Q: What is the target, and where does the binder sit?

A: It is ribosomal protein S11 from Gelidiales, an order of red algae. The binder, a nanobody, is modelled against several of its strands and the neighbouring loops and helices. All structures and binding outcomes here are computed, not measured.

Q: The target sequence is: MTNINYSKSLLLKVYFQPTNILFTLTFLEGSIVFWTSVGMWKIRGTKKLTLAAIEIALKAIFKKVAQLNCKFLHIELCGFNKNKKTITKLLKSGSTKIRSISDKTSNPHNGCRKKKSRRI

The starting nanobody is: ELQLVESGGGLVQAGGSLTVSCAASGFTRNIEYMGWSRQAPGKERELVAAIDKRGRTNYADTVKGRFTISRDNAKNTLYLQMNSLKPEDTAMYYCAAIKFVRIGGYDDLKEYWGQGTQVTVSG

Backbone model:
């Protein structure tokens, strides 16, 4: 029997950009809980994202998730970055509360923009 | 482009109060979140207060009950009212915004920072 609790589910959005990765953590209804970025942690003198900065940003996120004791964590990925596969692997191992991971990169609109096969 | 300029920092005695302001200018549409972060020497940057576009707020536990974030949409200005200040509140305070940007068929959020304003609490 699960405990009745007041924890809410969380949504982590990961925005991949060429030189930065932004993380926003919200409740499902959209109210902000926390945000961070890999750029916030980068060490002077490098133009590229480092694994160390990525790990620090992810630790901050999962520390906050653990503090909130949420019911479930949903993750949405958007965009492209050369580190995307590595970060996705680290995200999957970051919390036992993860319920879903989805990639929203190809559908920023209503999903009406398709140039796929058409049948008559 | 969106620009953020903080003001109102200074020296204040422990137990005192101070308000810092952040003026937003340039392309200010589609801001999803705004907030205040602080960084003391030798410490990690800490998000202390955030507000979303509907006015919902969140605070770090270290400032809850003492700090109040607010926003004046007519002036495009974000405020942080800091009460009952402690020496450990001494830090550079940065205004931040996260703004929705669409580029081609992609949804993207970009992060913007001000230059910071120093708050020093003596005590």
């Amino acid at each position: 029997m699960t405990n009745i609790n007041y924890s809410k589910s969380l949504l982590l959005k990961v925005y991949f950009q060429p030189t930065n990765i932004l993380f926003t953590l919200t409740f499902l209804e959209g109210s902000i809980v926390f945000w961070t970025s890999v750029g916030m942690w980068k060490i002077r003198g490098t133009k590229k994202l480092t694994l160390a900065a990525i790990e620090i940003a992810l630790k901050a996120i999962f520390k906050k998730v653990a503090q909130l004791n949420c019911k479930f964590l949903h993750i949405e990925l958007c965009g492209f970055n050369k580190n995307k596969k590595t970060i996705t692997k680290l995200l999957k191992s970051g919390s036992t509360k993860i319920r879903s991971i989805s990639d929203k990169t190809s559908n920023p609109h209503n999903g009406c923009r398709k140039k796929k096969s058409r049948r008559i | 482009e969106l620009q953020l300029v903080e003001s109102g920092g200074g020296l204040v005695q422990a137990g005192g109060s101070l308000t810092v302001s952040c003026a937003a200018s340039g392309f200010t549409r589609n801001i999803e979140y705004m907030g205040w972060s602080r960084q003391a020497p030798g410490k990690e940057r800490e998000l202390v207060a955030a507000i979303d576009k509907r006015g919902r707020t969140n605070y770090a536990d270290t400032v809850k009950g003492r700090f109040t974030i607010s926003r004046d949409n007519a002036k495009n200005t974000l405020y942080l009212q800091m009460n009952s200040l402690k020496p450990e509140d001494t830090a550079m305070y940065y205004c931040a915004a996260i703004k929705f940007v669409r580029i081609g068929g992609y949804d993207d959020l970009k992060e913007y920072w001000g230059q910071g304003t120093q708050v020093t609490v003596s005590g």

How do they meet?

A: With each chain numbered sequentially, not by an antibody scheme, binder Tyr33, Leu47, Ala50, Ala96 and Ile98 surround target Trp35. CDR3 reaches target Tyr15, Gln17 and Ser37, while framework residues meet target Met40 and Trp41. Each variant is compared with its parent, the best design so far.

Q: Does changing binder Glu111 to Gln leave affinity intact?

A: No, predicted affinity drops sharply. Glu111 in CDR3 hydrogen-bonds to target Ser37, and with Gln the nanobody has no reliable placement. The side chains are similar in size, which suggests the carboxylate matters.

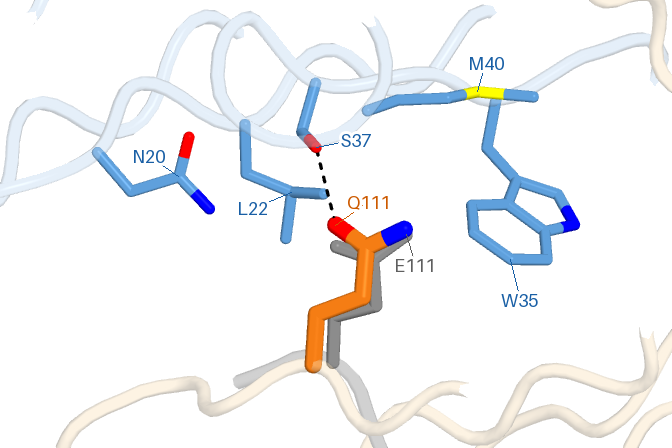
Binder Glu111 to Gln near target Ser37 and Met40, with the old side chain gray, the new one orange and target residues blue. Here and below, any dashes link polar atoms that lie close in one sampled model; only those that persist from model to model count as bonds in the text.

Q: So if I change Arg56 to Leu, does binding go down?

A: Yes, it is predicted to drop. Arg56 in CDR2 hydrogen-bonds to the backbone of target Glu29 and rests against Ser31. Leu cannot make that bond and only grazes Ser31. New contacts from binder Asn58 to target Ile32 and binder Tyr106 to target Pro108 apparently do not compensate, and binder Tyr33 loses touch with target Trp35.

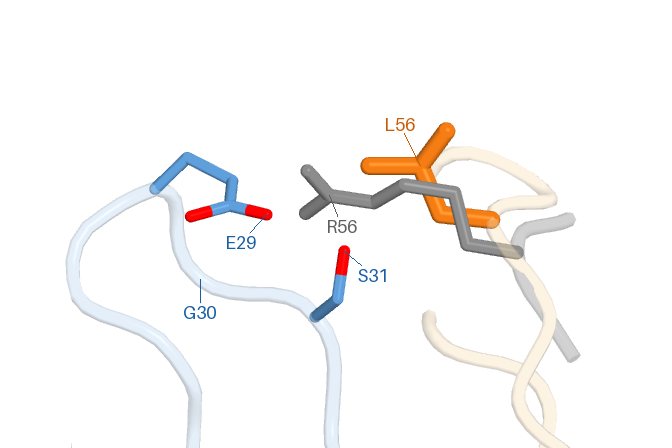
Binder Arg56 to Leu beside target Glu29, Gly30 and Ser31.

Q: Does Tyr33 to Arg help or hurt?

A: It hurts predicted binding badly. Tyr33 in CDR1 lies against target Thr24, Ile32 and Trp35, whereas the Arg variant finds no convincing pose. A flexible, charged side chain probably suits this largely nonpolar patch poorly.

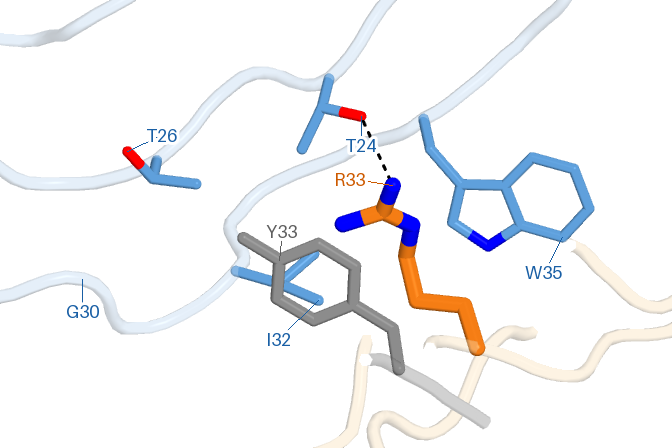
Binder Tyr33 to Arg near target Thr24, Ile32 and Trp35.

Q: Does the Tyr33 to Leu variant bind more tightly than the parent?

A: No, modelled binding is far weaker, and the pose becomes uncertain. Hydrophobicity alone seems insufficient, since Leu lacks the reach and flat face that Tyr offers target Ile32 and Trp35.

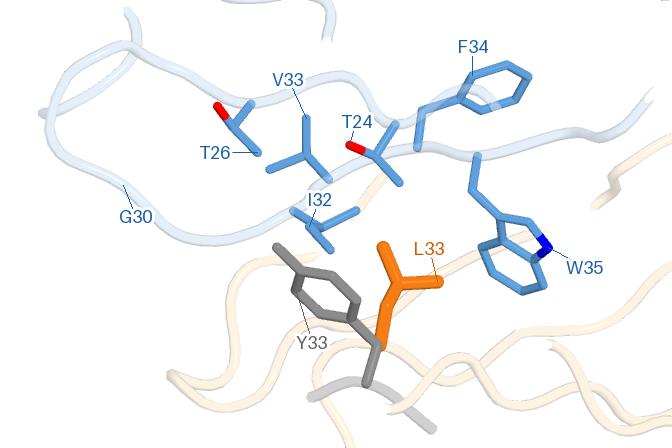
Binder Tyr33 to Leu with target Thr24, Ile32, Phe34 and Trp35.

Q: Could Tyr33 to Asp boost affinity?

A: No, it is expected to reduce binding greatly. No dependable pose emerges. Asp is short and charged, and all three replacements point to a need for the aromatic side chain on this patch.

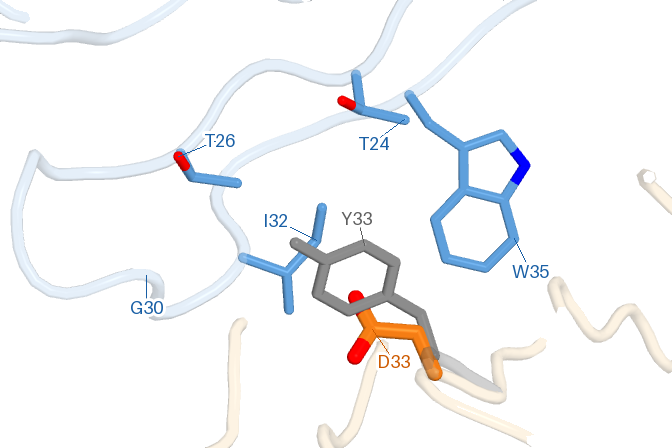
Binder Tyr33 to Asp, laid onto the parent's pose, near target Thr24, Ile32 and Trp35.

Q: Quick question: does Asp52 to Ile improve binding?

A: No, predicted binding is much worse. Asp52 in CDR2 only brushes target Gly30, Ser31 and Ile32, yet the variant cannot be placed with confidence. Those light contacts do not explain so large a loss.

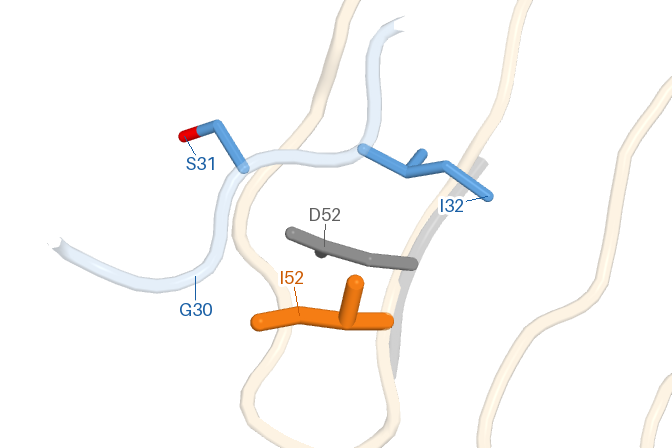
Binder Asp52 to Ile beside target Gly30, Ser31 and Ile32.

Q: Does Asp52 to Leu preserve affinity?

A: No, computed affinity falls steeply, again without a trustworthy pose. Two differently branched hydrophobic residues fare alike, so perhaps the small, polar Asp supports the shape of CDR2 or fits better beside the target loop.

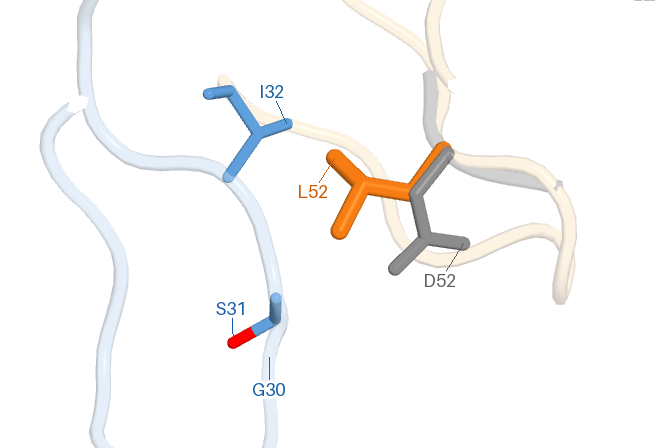
Binder Asp52 to Leu, laid onto the parent's pose, beside target Gly30, Ser31 and Ile32.

Q: If I change Asp108 to Asn, does binding go down?

A: No, predicted binding goes up. Asp108 in CDR3 simply rests against target Gln17. Asn hydrogen-bonds to Gln17 and to the backbone of target Phe16, and also contacts target Tyr15. Its amide can donate hydrogen bonds as well as accept them, which plausibly suits this strand. This variant becomes the parent.

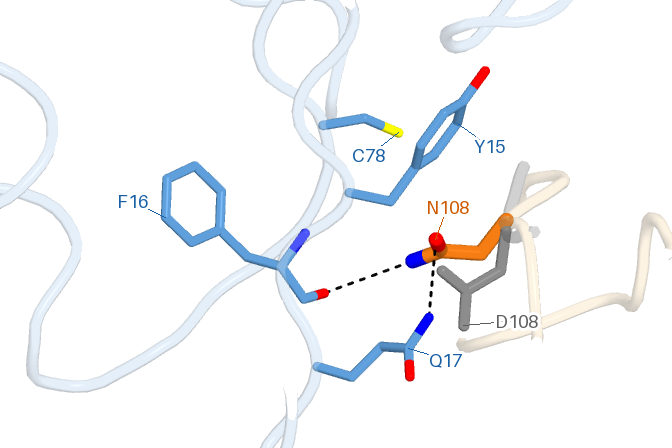
Binder Asp108 to Asn with target Tyr15, Phe16 and Gln17.

Q: Does Phe100 to Arg help or hurt?

A: It helps, according to the prediction. Phe100 in CDR3 leans on target Arg113, while the new Arg has no lasting target contact. Elsewhere, binder Tyr106 gains contact with target Phe80, so the benefit may be indirect, through how the loop settles. Arg100 is carried forward with Asn108.

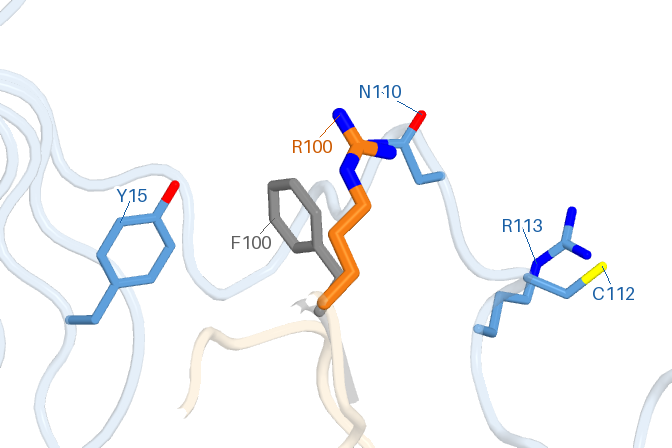
Binder Phe100 to Arg near target Tyr15 and Arg113.

Q: Does the Asn108 to Trp variant bind more tightly than this parent?

A: No, it is predicted to bind far more weakly. Trp still touches target Gln17 but gives up both hydrogen bonds and the contact with target Tyr15. Binder Ile103 also loses contact with Gln17. Bulk seems a poor substitute for a small, well-placed amide.

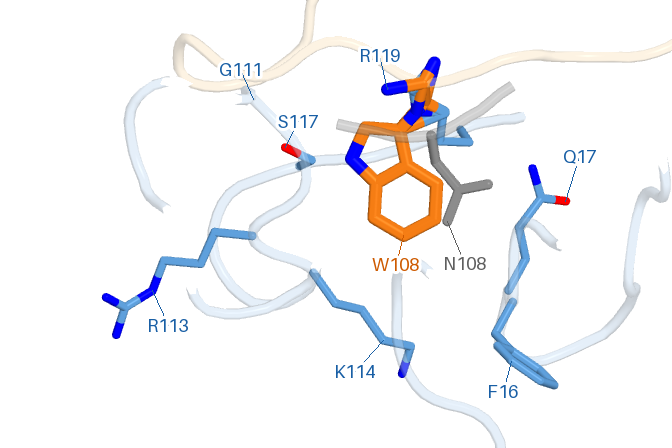
Binder Asn108 to Trp near target Phe16, Gln17 and Arg113.

Q: Could Tyr59 to Phe strengthen binding?

A: No, binding is expected to stay level. Either ring at this CDR2 position makes only glancing contact with target Lys64, so the hydroxyl appears to add little. The parent keeps Tyr59.

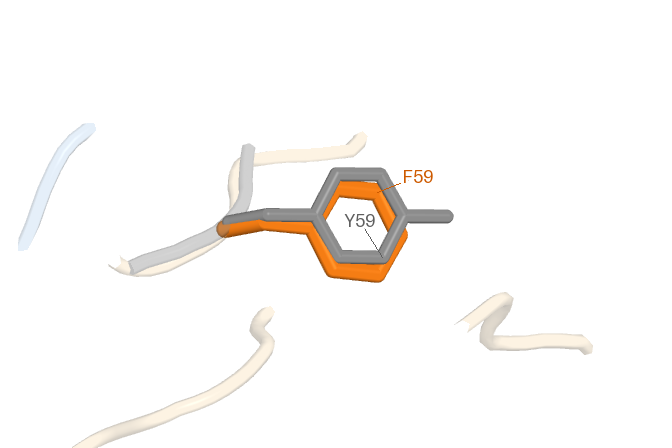
Binder Tyr59 to Phe, with no target residue close enough to be drawn.

Q: Does Asn58 to Phe make the nanobody bind better?

A: No, it binds worse in the model. Asn58 in CDR2 contacts target Val33. Phe adds target Phe27 and Ile32, and binder Glu111 picks up target Leu22. The added contacts do not explain the loss, though the ring may be awkward to accommodate.

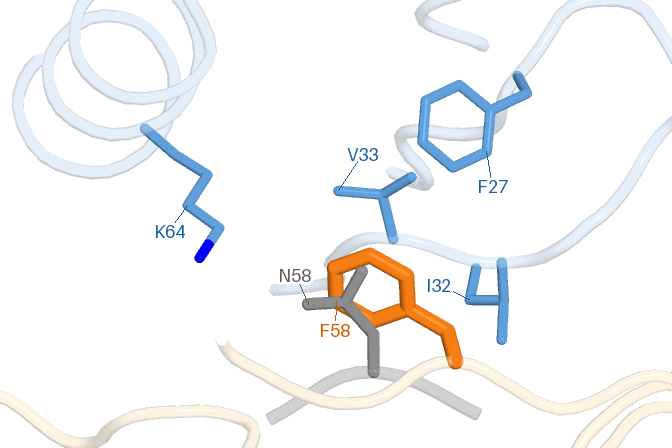
Binder Asn58 to Phe with target Phe27, Ile32 and Val33.

Q: Does Thr57 to Val leave affinity intact?

A: Yes, predicted affinity is about the same. Val replaces a hydroxyl with a methyl, but this CDR2 residue only skims target Ile32 in either form. Thr57 stays.

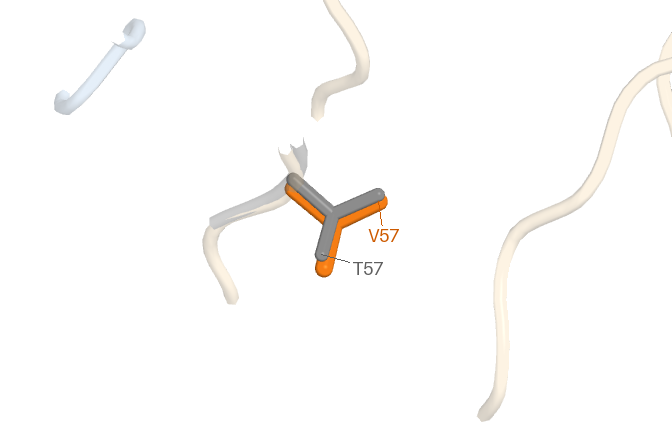
Binder Thr57 to Val, with no target residue near enough to be drawn.

Q: So if I change Ile98 to Leu, does binding drop?

A: No, computed binding improves. Both residues sit in CDR3 against target Leu22 and Trp35, so the contacts alone do not show why. Moving the branch farther from the backbone may give a better fit to this hydrophobic surface. Leu98 joins Arg100 and Asn108 in the parent.

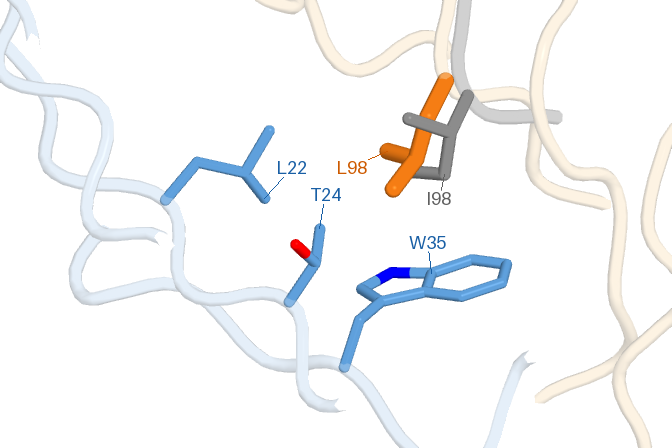
Binder Ile98 to Leu with target Leu22, Thr24 and Trp35.

Q: Does Glu111 to Ser help or hurt?

A: It hurts predicted binding. Ser loses the hydrogen bond to target Ser37 and keeps no stable contact, although binder Tyr106 gains one with target Asn107. Ser is probably too short. Taken with the Gln variant, this suggests that both reach and charge count.

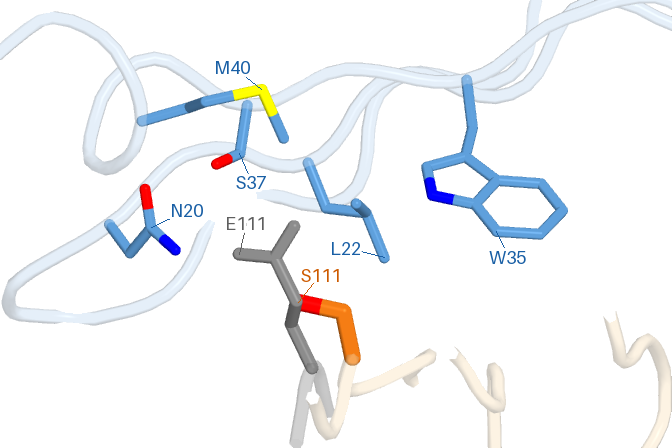
Binder Glu111 to Ser near target Leu22, Trp35 and Ser37.

Q: Does the Arg102 to Leu variant hold the target more tightly than the parent?

A: No, modelled binding is essentially unchanged. Arg102 in CDR3 lies against target Pro108, whereas Leu has no consistent partner, so that contact seems dispensable. The parent retains Arg102.

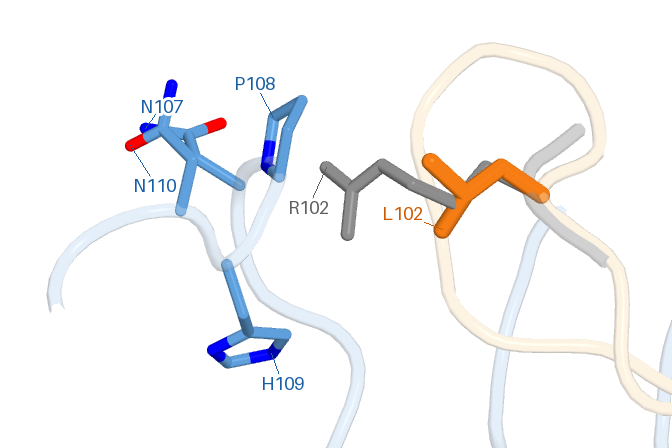
Binder Arg102 to Leu near target Asn107, Pro108 and His109.

Q: Could Asn58 to Thr boost affinity?

A: No, it is expected to stay level. Thr keeps the contact with target Val33 and adds a hydrogen bond to its backbone. Both Thr and binder Asp52 also gain contact with target Ile32. Thr may be tolerated better than Phe because it is small, but the extra contacts bring no clear gain, and Asn58 stays.

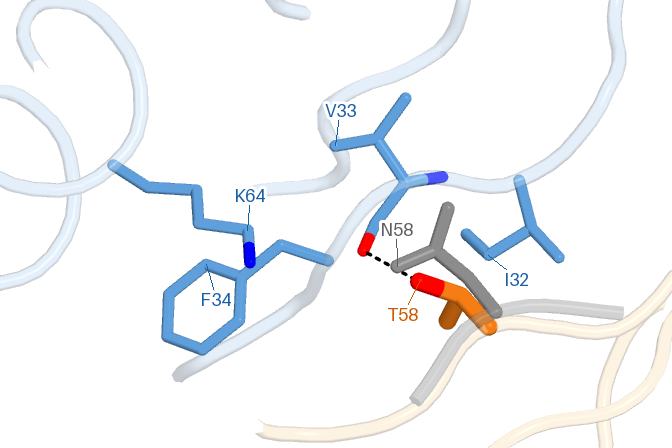
Binder Asn58 to Thr with target Ile32, Val33 and Phe34.

Q: Which design comes out best overall?

A: The one combining Ile98 to Leu, Phe100 to Arg and Asp108 to Asn. It is predicted to bind far better than the start, with a confidently modelled interface.

Its sequence is: ELQLVESGGGLVQAGGSLTVSCAASGFTRNIEYMGWSRQAPGKERELVAAIDKRGRTNYADTVKGRFTISRDNAKNTLYLQMNSLKPEDTAMYYCAALKRVRIGGYDNLKEYWGQGTQVTVSG

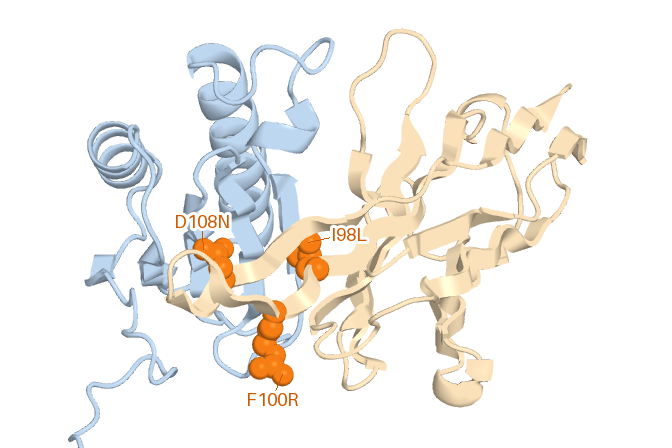
The whole final complex, with the target pale blue, the binder pale orange and the substituted Leu98, Arg100 and Asn108 side chains as orange spheres.

Q: What does this target want from a binder?

A: The predictions favor a hydrophobic core around target Trp35, Ile32 and Leu22, with aromatic Tyr at binder position 33 and Leu in preference to Ile at 98. Binder Leu47, Ala50, Ala96 and Leu109 complete that surface, and binder Glu44, Arg45 and Trp113 cover target Met40 and Trp41, though no variant tests these.

Around the core, they favor specific polar partners: binder Asn108 for target Phe16 and Gln17, binder Glu111 for target Ser37, and Arg over Leu at binder position 56, beside target Ser31. They also prefer binder Asp52 and Arg100, despite little direct contact.

The substitutions to avoid in the binder are those that remove the ring at 33 or the carboxylate at 111, put Ile or Leu at 52, or add a bulky aromatic at 58 or 108. Positions 57, 59 and 102 tolerate the changes tried, and more contacts alone do not guarantee stronger predicted binding.